The target is a BPSL0067 family protein from the Telluria group of bacteria, or possibly one domain of it. Its binding site spans several strands and nearby loops, where hydrophobic side chains lie among positively charged ones. The binder is a nanobody of 118 residues.

Target sequence: MPFVYKDVDKLINQPLAGSGTCVDIIKTYVPGLQGKPTTVWRAGENVMEAGSRIRKGTAIATFEHGRYPRRDHDNHAAIVVRVMGSGIWVADQWAGDAKRQYIGLRLIRVPAPHNQRNADGSFKRPSDNALAFYVIEK

Starting nanobody: QVQLVESGGGLVQAGGSLRLSCAASGFTSGISFMAWFRRAPGKEREFVAAINWSDGGSFYTDSVKGRFTISRDHAKNTVSLQMNSLRPEDTAVYYCATQERGTPLSYWGQGTRVTVSA

The two are predicted to dock like this:
Amino acid sequence: MPFVYKDVDKLINQPLAGSGTCVDIIKTYVPGLQGKPTTVWRAGENVMEAGSRIRKGTAIATFEHGRYPRRDHDNHAAIVVRVMGSGIWVADQWAGDAKRQYIGLRLIRVPAPHNQRNADGSFKRPSDNALAFYVIEK
Amino acid sequence: QVQLVESGGGLVQAGGSLRLSCAASGFTSGISFMAWFRRAPGKEREFVAAINWSDGGSFYTDSVKGRFTISRDHAKNTVSLQMNSLRPEDTAVYYCATQERGTPLSYWGQGTRVTVSA
């Protein structure tokens, strides 16, 4: 089952949630995921494949082998504002950047074909690649 | 450096219209999107509308759907917000915001004041 925060529009330009990491927006606001570790997350539908079936407010993340990676790079979590053919409009946040002190609106684009995947089939730059995002489930 | 300058604000009666414009300059890698936010007296800034710079895809907060239209002009590097059927609750300072391609950074204008009288 997808997890949804319907008031995502109201988060844009609000102060960072929690300690300001990308996952803290999910852990703070999203019903059913609040206060829970990312180790409970499982990959649901691919966001770009599901397209317009993805509701506004759906919690999404990058996954590797069905799990959210336990590292400090090349992973991301966000809340959907709108899915389009060119990418995903999201509300998200980033820790450790003085210029990004607020939850922001961002378009995560579908890259040009050459920039989509590595030779082994994994996604290039997953945090900036719309194809790499899946619905968060348990 | 990226700069955004809003214009077009003013005083208007309820039911009236205004057109806001925002001129953008200083991009190194081009514009990803442009958006309008607003801040009513005593409230936090809230999202109003956004437009994808390359394909023109746009979306709006629910309270303005059907009344406001966002558009862009590539030649002038401007985004506009046509505001119709204005209501007193639309009274706010309206801010233009943008994201440069390849970064999550947001840039903001100084704002333009819109007052809608009953």

Residues are numbered sequentially along each chain, not by an antibody scheme. All structures and outcomes here are computed rather than measured, and real binding may differ. Each mutant is compared with its parent, the best design up to that point.

## Mutant 1: D55→R

D55, in the binder's CDR2, forms a hydrogen bond with target S86. Does the D55→R mutant hold on to the target more tightly?

Result: Seemingly not; its predicted grip loosens, and the parent stays. No reliable binding arrangement emerges. A long, positive side chain probably makes a poor partner for S86 on a surface already rich in arginine.

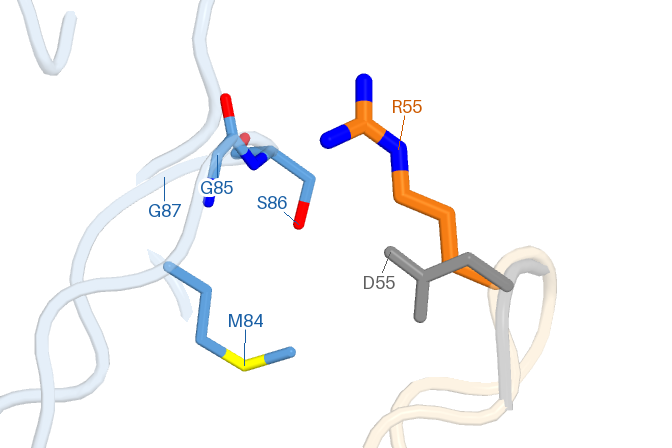
D55→R is overlaid on the parent's pose, with the old side chain gray, the new one orange, and target M84, G85, S86 and G87 blue. Dashes in these pictures mark polar contacts in a single prediction; a bond that most other predictions lack is treated as absent in the text.

## Mutant 2: S54→N

S54 in CDR2 only grazes target R109. Would S54→N tighten or loosen the grip on the target?

Result: Neither, likely; predicted binding is similar, and serine stays. Asparagine also just brushes R109, suggesting that either small polar residue suits this peripheral spot.

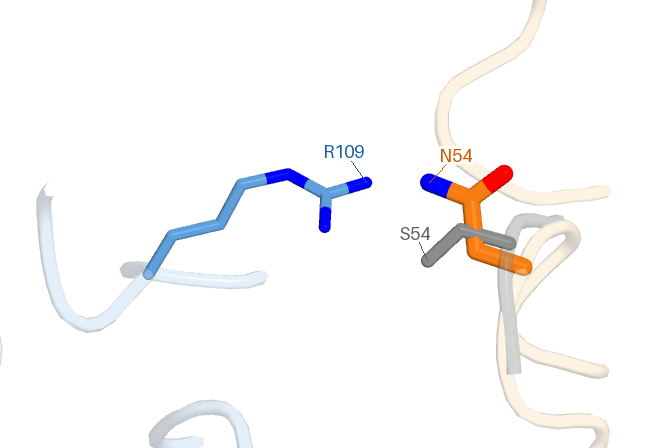
S54→N is shown beside target R109.

## Mutant 3: F59→D

The ring of F59 in CDR2 rests against target V81, R82, W89 and L105. Is binding preserved, improved, or reduced following F59→D?

Result: Reduced, by prediction, so F59 remains. The mutant cannot be placed on the target with confidence. Aspartate might seem a match for R82, but it probably sacrifices broad nonpolar packing and puts a charge against hydrophobic residues.

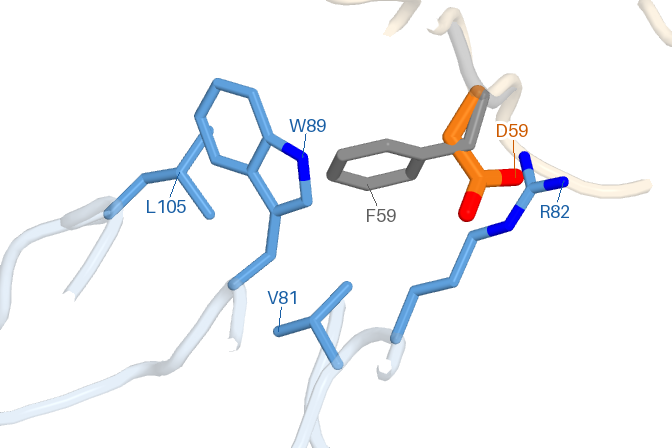
F59→D is overlaid on the parent's pose near target V81, R82, W89 and L105.

## Mutant 4: D55→E

D55→E lengthens the acidic CDR2 side chain that hydrogen-bonds to target S86. Does this mutant hold the target more tightly?

Result: Seemingly not; its modelled grip stays similar, and the parent is unchanged. Glutamate keeps the hydrogen bond and also leans against S86. The position appears to tolerate extra length when the acidic group is retained.

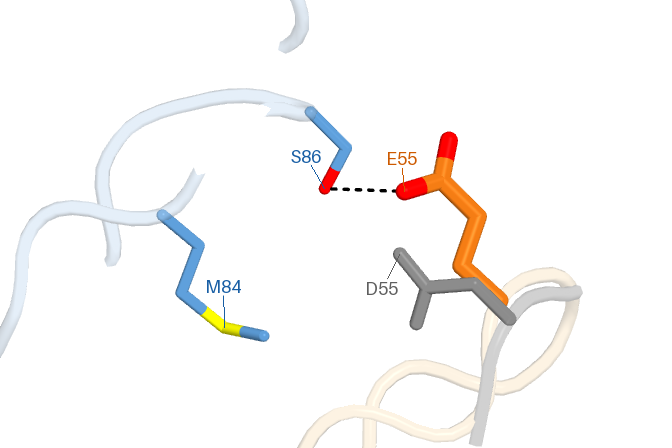
D55→E appears with target M84 and S86.

## Mutant 5: A50→M

The methyl group of A50 in CDR2 sits against target W89. Would A50→M tighten or loosen the grip?

Result: Loosen it, according to the prediction, so alanine stays. There is no dependable pose to inspect, but the space next to the tryptophan may be too tight for methionine.

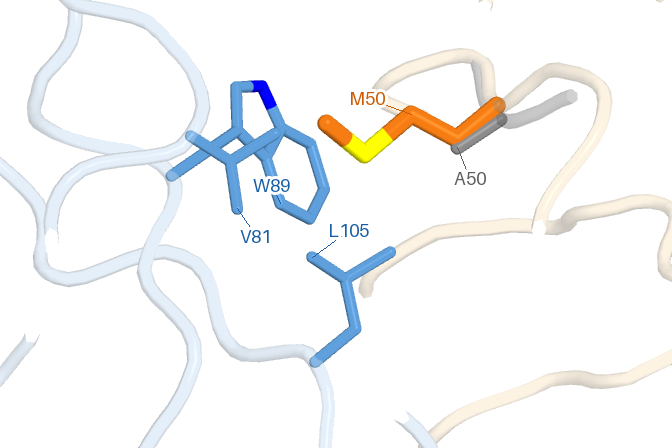
A50→M is shown with target V81, W89 and L105.

## Mutant 6: N52→H

N52 in CDR2 makes only glancing contact with target S86, W89, L107 and R109. Is binding preserved, improved, or reduced following N52→H?

Result: Preserved, as computed, and the replacement is not kept. The binder shifts, with histidine packing against target W89 and L107 and hydrogen-bonding to R109, while binder F47 reaches target D9. These added contacts bring no evident advantage, and they do not reveal why.

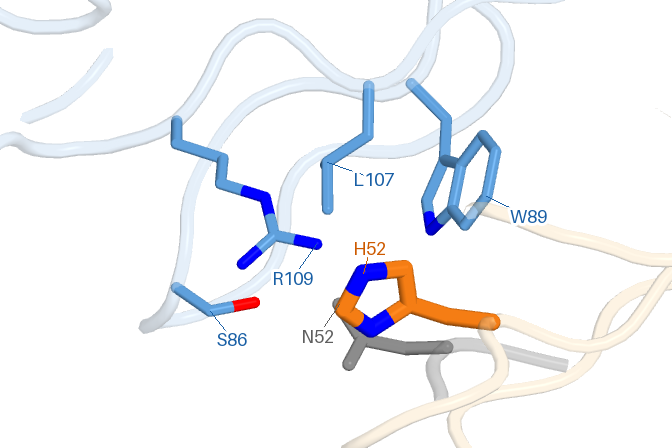
N52→H appears among target S86, W89, L107 and R109.

## Mutant 7: F33→P

F33 in CDR1 lies against target W89 and L105. Does the F33→P mutant grip the target more firmly?

Result: Seemingly not; its expected hold is much the same, and the parent stays. Proline touches target W89 but no longer L105, and binder N52 now settles against W89. The aromatic ring at position 33 thus appears dispensable.

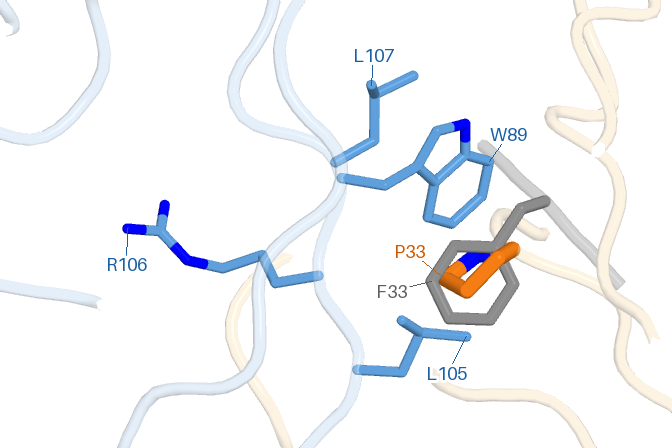
F33→P is shown with target W89, L105, R106 and L107.

## Mutant 8: G102→Y

G102 in CDR3 has no consistent contact with the target. Would G102→Y tighten or loosen the grip?

Result: Tighten it, the prediction suggests, and this mutant becomes the parent. Tyrosine has no consistent target contact in this design either, so contacts do not explain the gain. Replacing a flexible glycine may help restrict the loop to a useful shape.

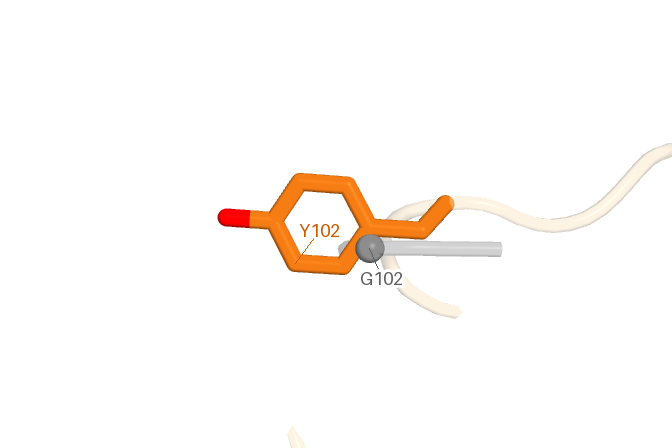
G102→Y is shown with no target residue near enough to draw.

## Mutant 9: I51→F

I51 in CDR2 scarcely reaches target W89. Is binding preserved, improved, or reduced following I51→F?

Result: Reduced in the prediction, with no clear docking position, so isoleucine stays. This side chain usually points into a nanobody's core, where a bulkier ring could distort CDR2 and disturb the interface indirectly.

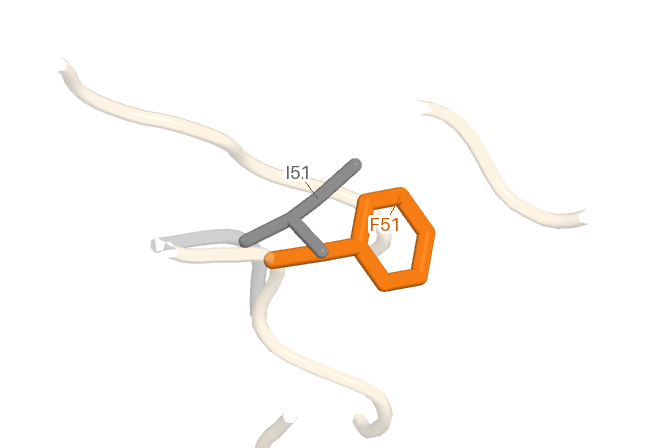
I51→F is shown without target residues, as none lies close enough.

## Mutant 10: P104→W

P104 in CDR3 rests on target R100. Does the P104→W mutant hold on more tightly?

Result: Seemingly not; its computed grip loosens, and proline is retained. Tryptophan contacts target W94, R100 and R106 and makes a backbone hydrogen bond to R100, but binder S32 loses a hydrogen bond to target R109. That loss, or the loss of proline's rigidity, may outweigh the extra packing.

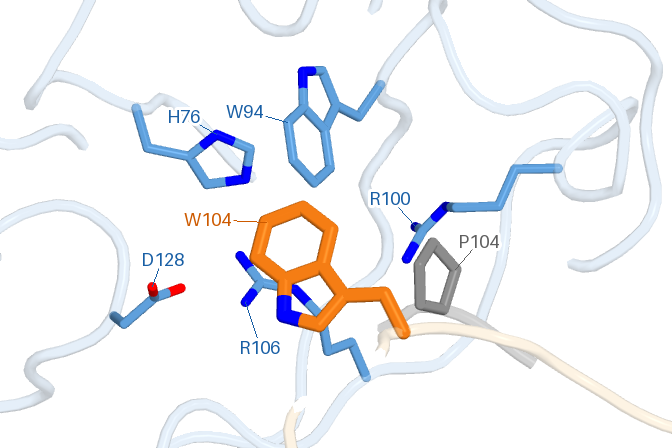
P104→W, with the parent overlaid on the new pose, appears near target H76, W94, R100, R106 and D128.

## Mutant 11: F59→N

F59→N puts a neutral amide in place of the CDR2 ring that covers target V81, R82, W89 and L105. Would it tighten or loosen the grip?

Result: Loosen it, as modelled, and the parent stands. The binder's placement becomes uncertain. Since asparagine and aspartate both do worse, the likely shared cause is loss of the hydrophobic ring, rather than charge alone.

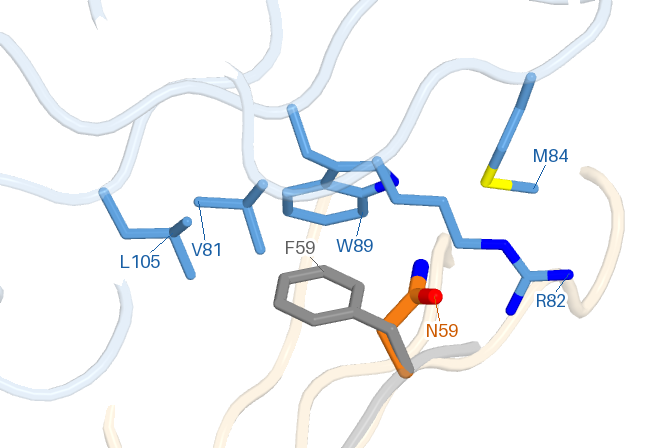
F59→N is overlaid on the parent's pose beside target V81, R82, M84, W89 and L105.

## Mutant 12: S58→T

S58 in CDR2 uses its backbone to hydrogen-bond with target R82. Is binding preserved, improved, or reduced following S58→T?

Result: Sharply reduced, by prediction, so serine stays. No trustworthy pose is found, and the parent's contacts do not explain such a large effect from one methyl group. Threonine's branching may crowd its neighbours or alter the local backbone.

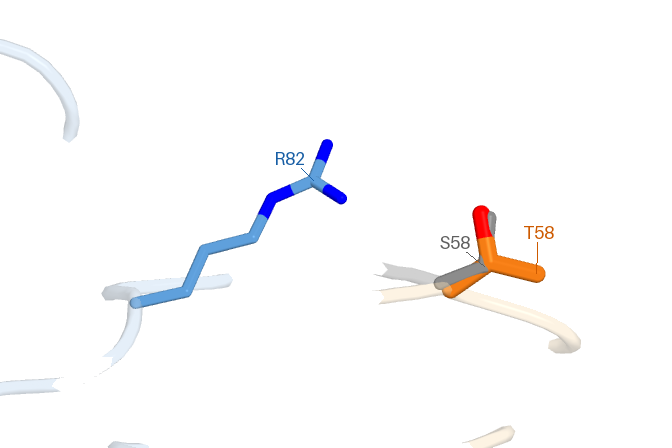
S58→T is shown next to target R82.

## Mutant 13: F33→A

F33→A removes the CDR1 ring that contacts target W89 and L105. Does this mutant hold on to the target more tightly?

Result: Seemingly yes, by a large predicted margin, and it becomes the parent. The binder repositions, with alanine against target W89 and L107. Binder D55 gains a hydrogen bond to the backbone of target S86, binder F59 reaches target M84, and binder Q99 meets target L107. The backbone bond from binder S58 to target R82 is lost.

A small side chain probably lets the whole surface seat better. Proline is also compact but brings no such gain in the earlier parent, perhaps because it constrains the backbone.

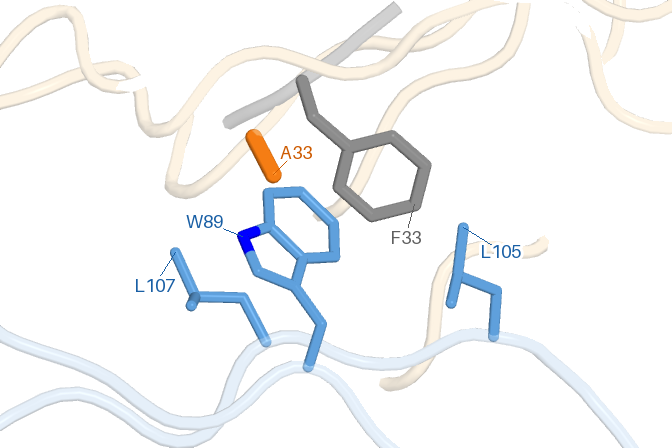
F33→A appears with target W89, L105 and L107.

## Mutant 14: T103→E

T103 in CDR3 lightly brushes target R106. Would T103→E tighten or loosen the grip?

Result: Tighten it, in the prediction, and the replacement is carried forward. Glutamate forms a salt bridge with target R100 and lies against K99, which probably outweighs its closeness to the target's negative D97. Binder Y102 also gains a backbone hydrogen bond to target R106, and binder R101 no longer sits near the like charge of target R109.

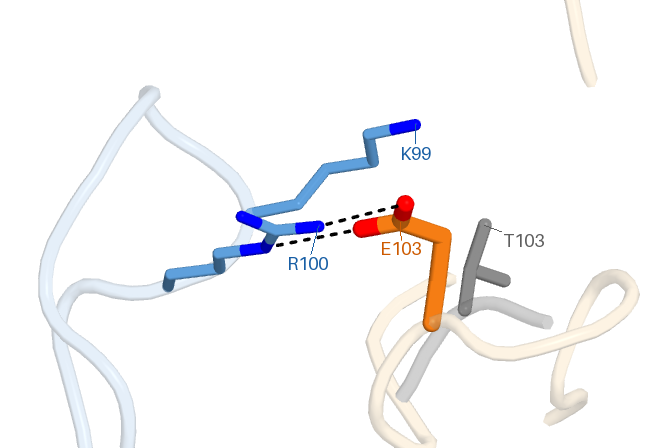
T103→E is shown with target K99 and R100.

## Mutant 15: Q99→Y

Q99 in CDR3 lies along target R106 and L107 and hydrogen-bonds to the L107 backbone. Is binding preserved, improved, or reduced following Q99→Y?

Result: Greatly reduced, as computed, so glutamine stays. Tyrosine keeps the hydrogen bond and contacts target W89 and R106, but the binder moves. Binder S32, F47 and S58 gain contacts with target R109, I12 and R82, respectively. Meanwhile binder A33 leaves target L107, D55 loses the target's S86 backbone, and F59 leaves target M84. The bulky ring seems to undo the seating that comes with F33→A.

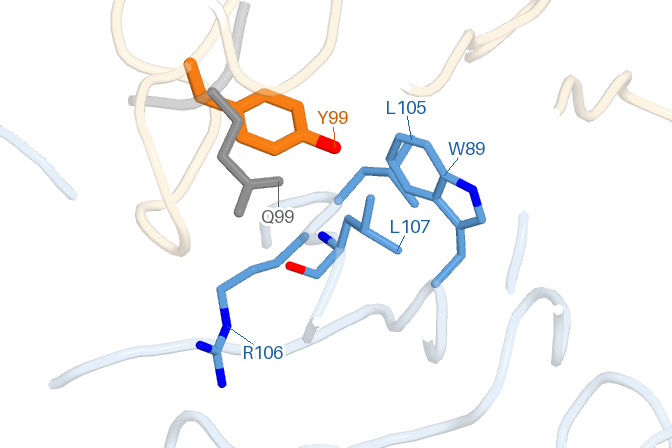
Q99→Y appears beside target W89, L105, R106 and L107.

## Mutant 16: Y107→T

Y107 in CDR3 both hydrogen-bonds to and rests against target K99. Does the Y107→T mutant hold on more firmly?

Result: Seemingly not; its predicted grip stays similar, and the parent is kept. Threonine makes no lasting target contact, which suggests that the tyrosine's interactions with this flexible lysine contribute little.

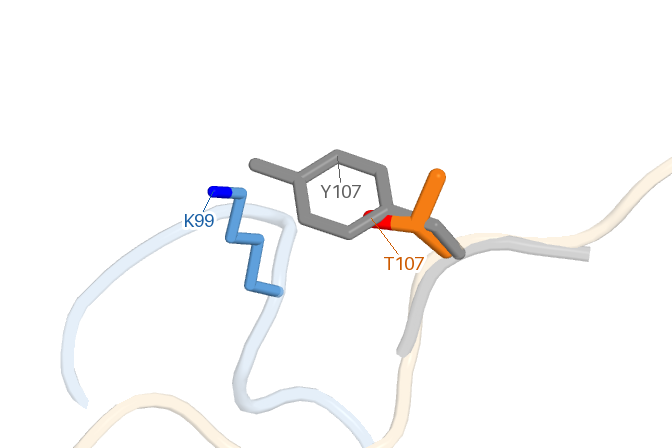
Y107→T is shown with target K99.

## Mutant 17: Y102→F

In the current parent, Y102 in CDR3 lies against target R125 and D128, and its backbone hydrogen-bonds to target R106. Would Y102→F tighten or loosen the grip?

Result: Neither, likely; modelled binding is about the same, and tyrosine stays. Phenylalanine makes the same contacts, so the hydroxyl group appears unnecessary.

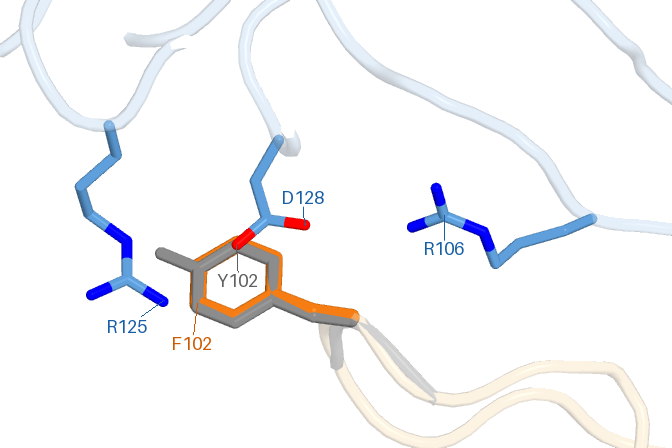
Y102→F appears with target R106, R125 and D128.

## Mutant 18: F59→Y

F59 in CDR2 now nestles among target V81, R82, M84 and W89. Is binding preserved, improved, or reduced when F59→Y adds a hydroxyl?

Result: Greatly reduced, the prediction indicates, so phenylalanine stays. Tyrosine hydrogen-bonds to target D9 and K56 and still touches V81 and R82, but leaves M84 and W89. Binder N52 and S58 gain hydrogen bonds to target S86 and R82, respectively, while binder D55 loses its bond to the S86 backbone. Satisfying the hydroxyl may draw the ring away from its hydrophobic seat.

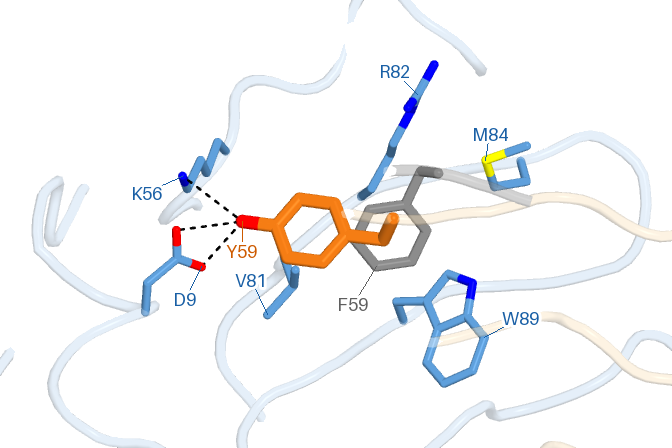
F59→Y is shown with target D9, K56, V81, R82, M84 and W89.

## What the target wants from a binder

The best design in the series is mutant 14, F33→A/G102→Y/T103→E. It ranks far above the start in predicted binding, and its interface is modelled with confidence.

Final nanobody: QVQLVESGGGLVQAGGSLRLSCAASGFTSGISAMAWFRRAPGKEREFVAAINWSDGGSFYTDSVKGRFTISRDHAKNTVSLQMNSLRPEDTAVYYCATQERYEPLSYWGQGTRVTVSA

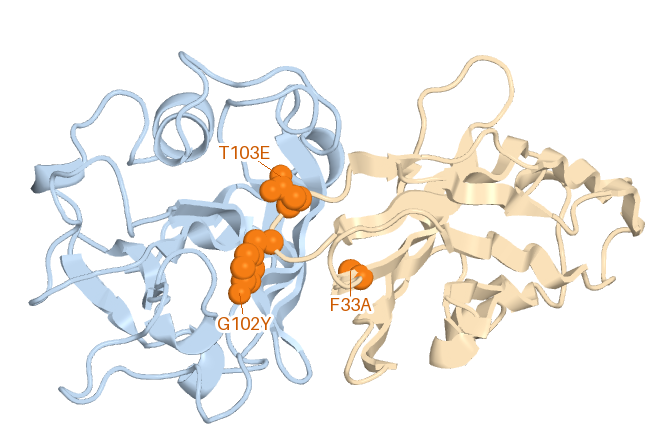
The whole final complex has the target in pale blue, the binder in pale orange, and the side chains of F33→A/G102→Y/T103→E as orange spheres.

The predictions favor a close nonpolar fit around target W89, with alanine at binder positions 33 and 50 and phenylalanine at 59, whose ring also covers target V81, R82 and M84. Beside this patch, they favor glutamine at binder position 99, bonded to the backbone of target L107, and an acidic residue at 55 facing target S86.

In CDR3, they favor glutamate at 103 to pair with target R100, proline at 104, and an aromatic ring at 102, either tyrosine or phenylalanine. Binder positions 52, 54 and 107 tolerate the one replacement tried at each.

The predictions argue against arginine at binder position 55, polar groups at 59, and the larger side chains tried at 50, 51, 58, 99 and 104. Even the small additions in S58→T and F59→Y are expected to be very costly. On this target, how well the binder seats appears to matter more than extra contacts from any one side chain.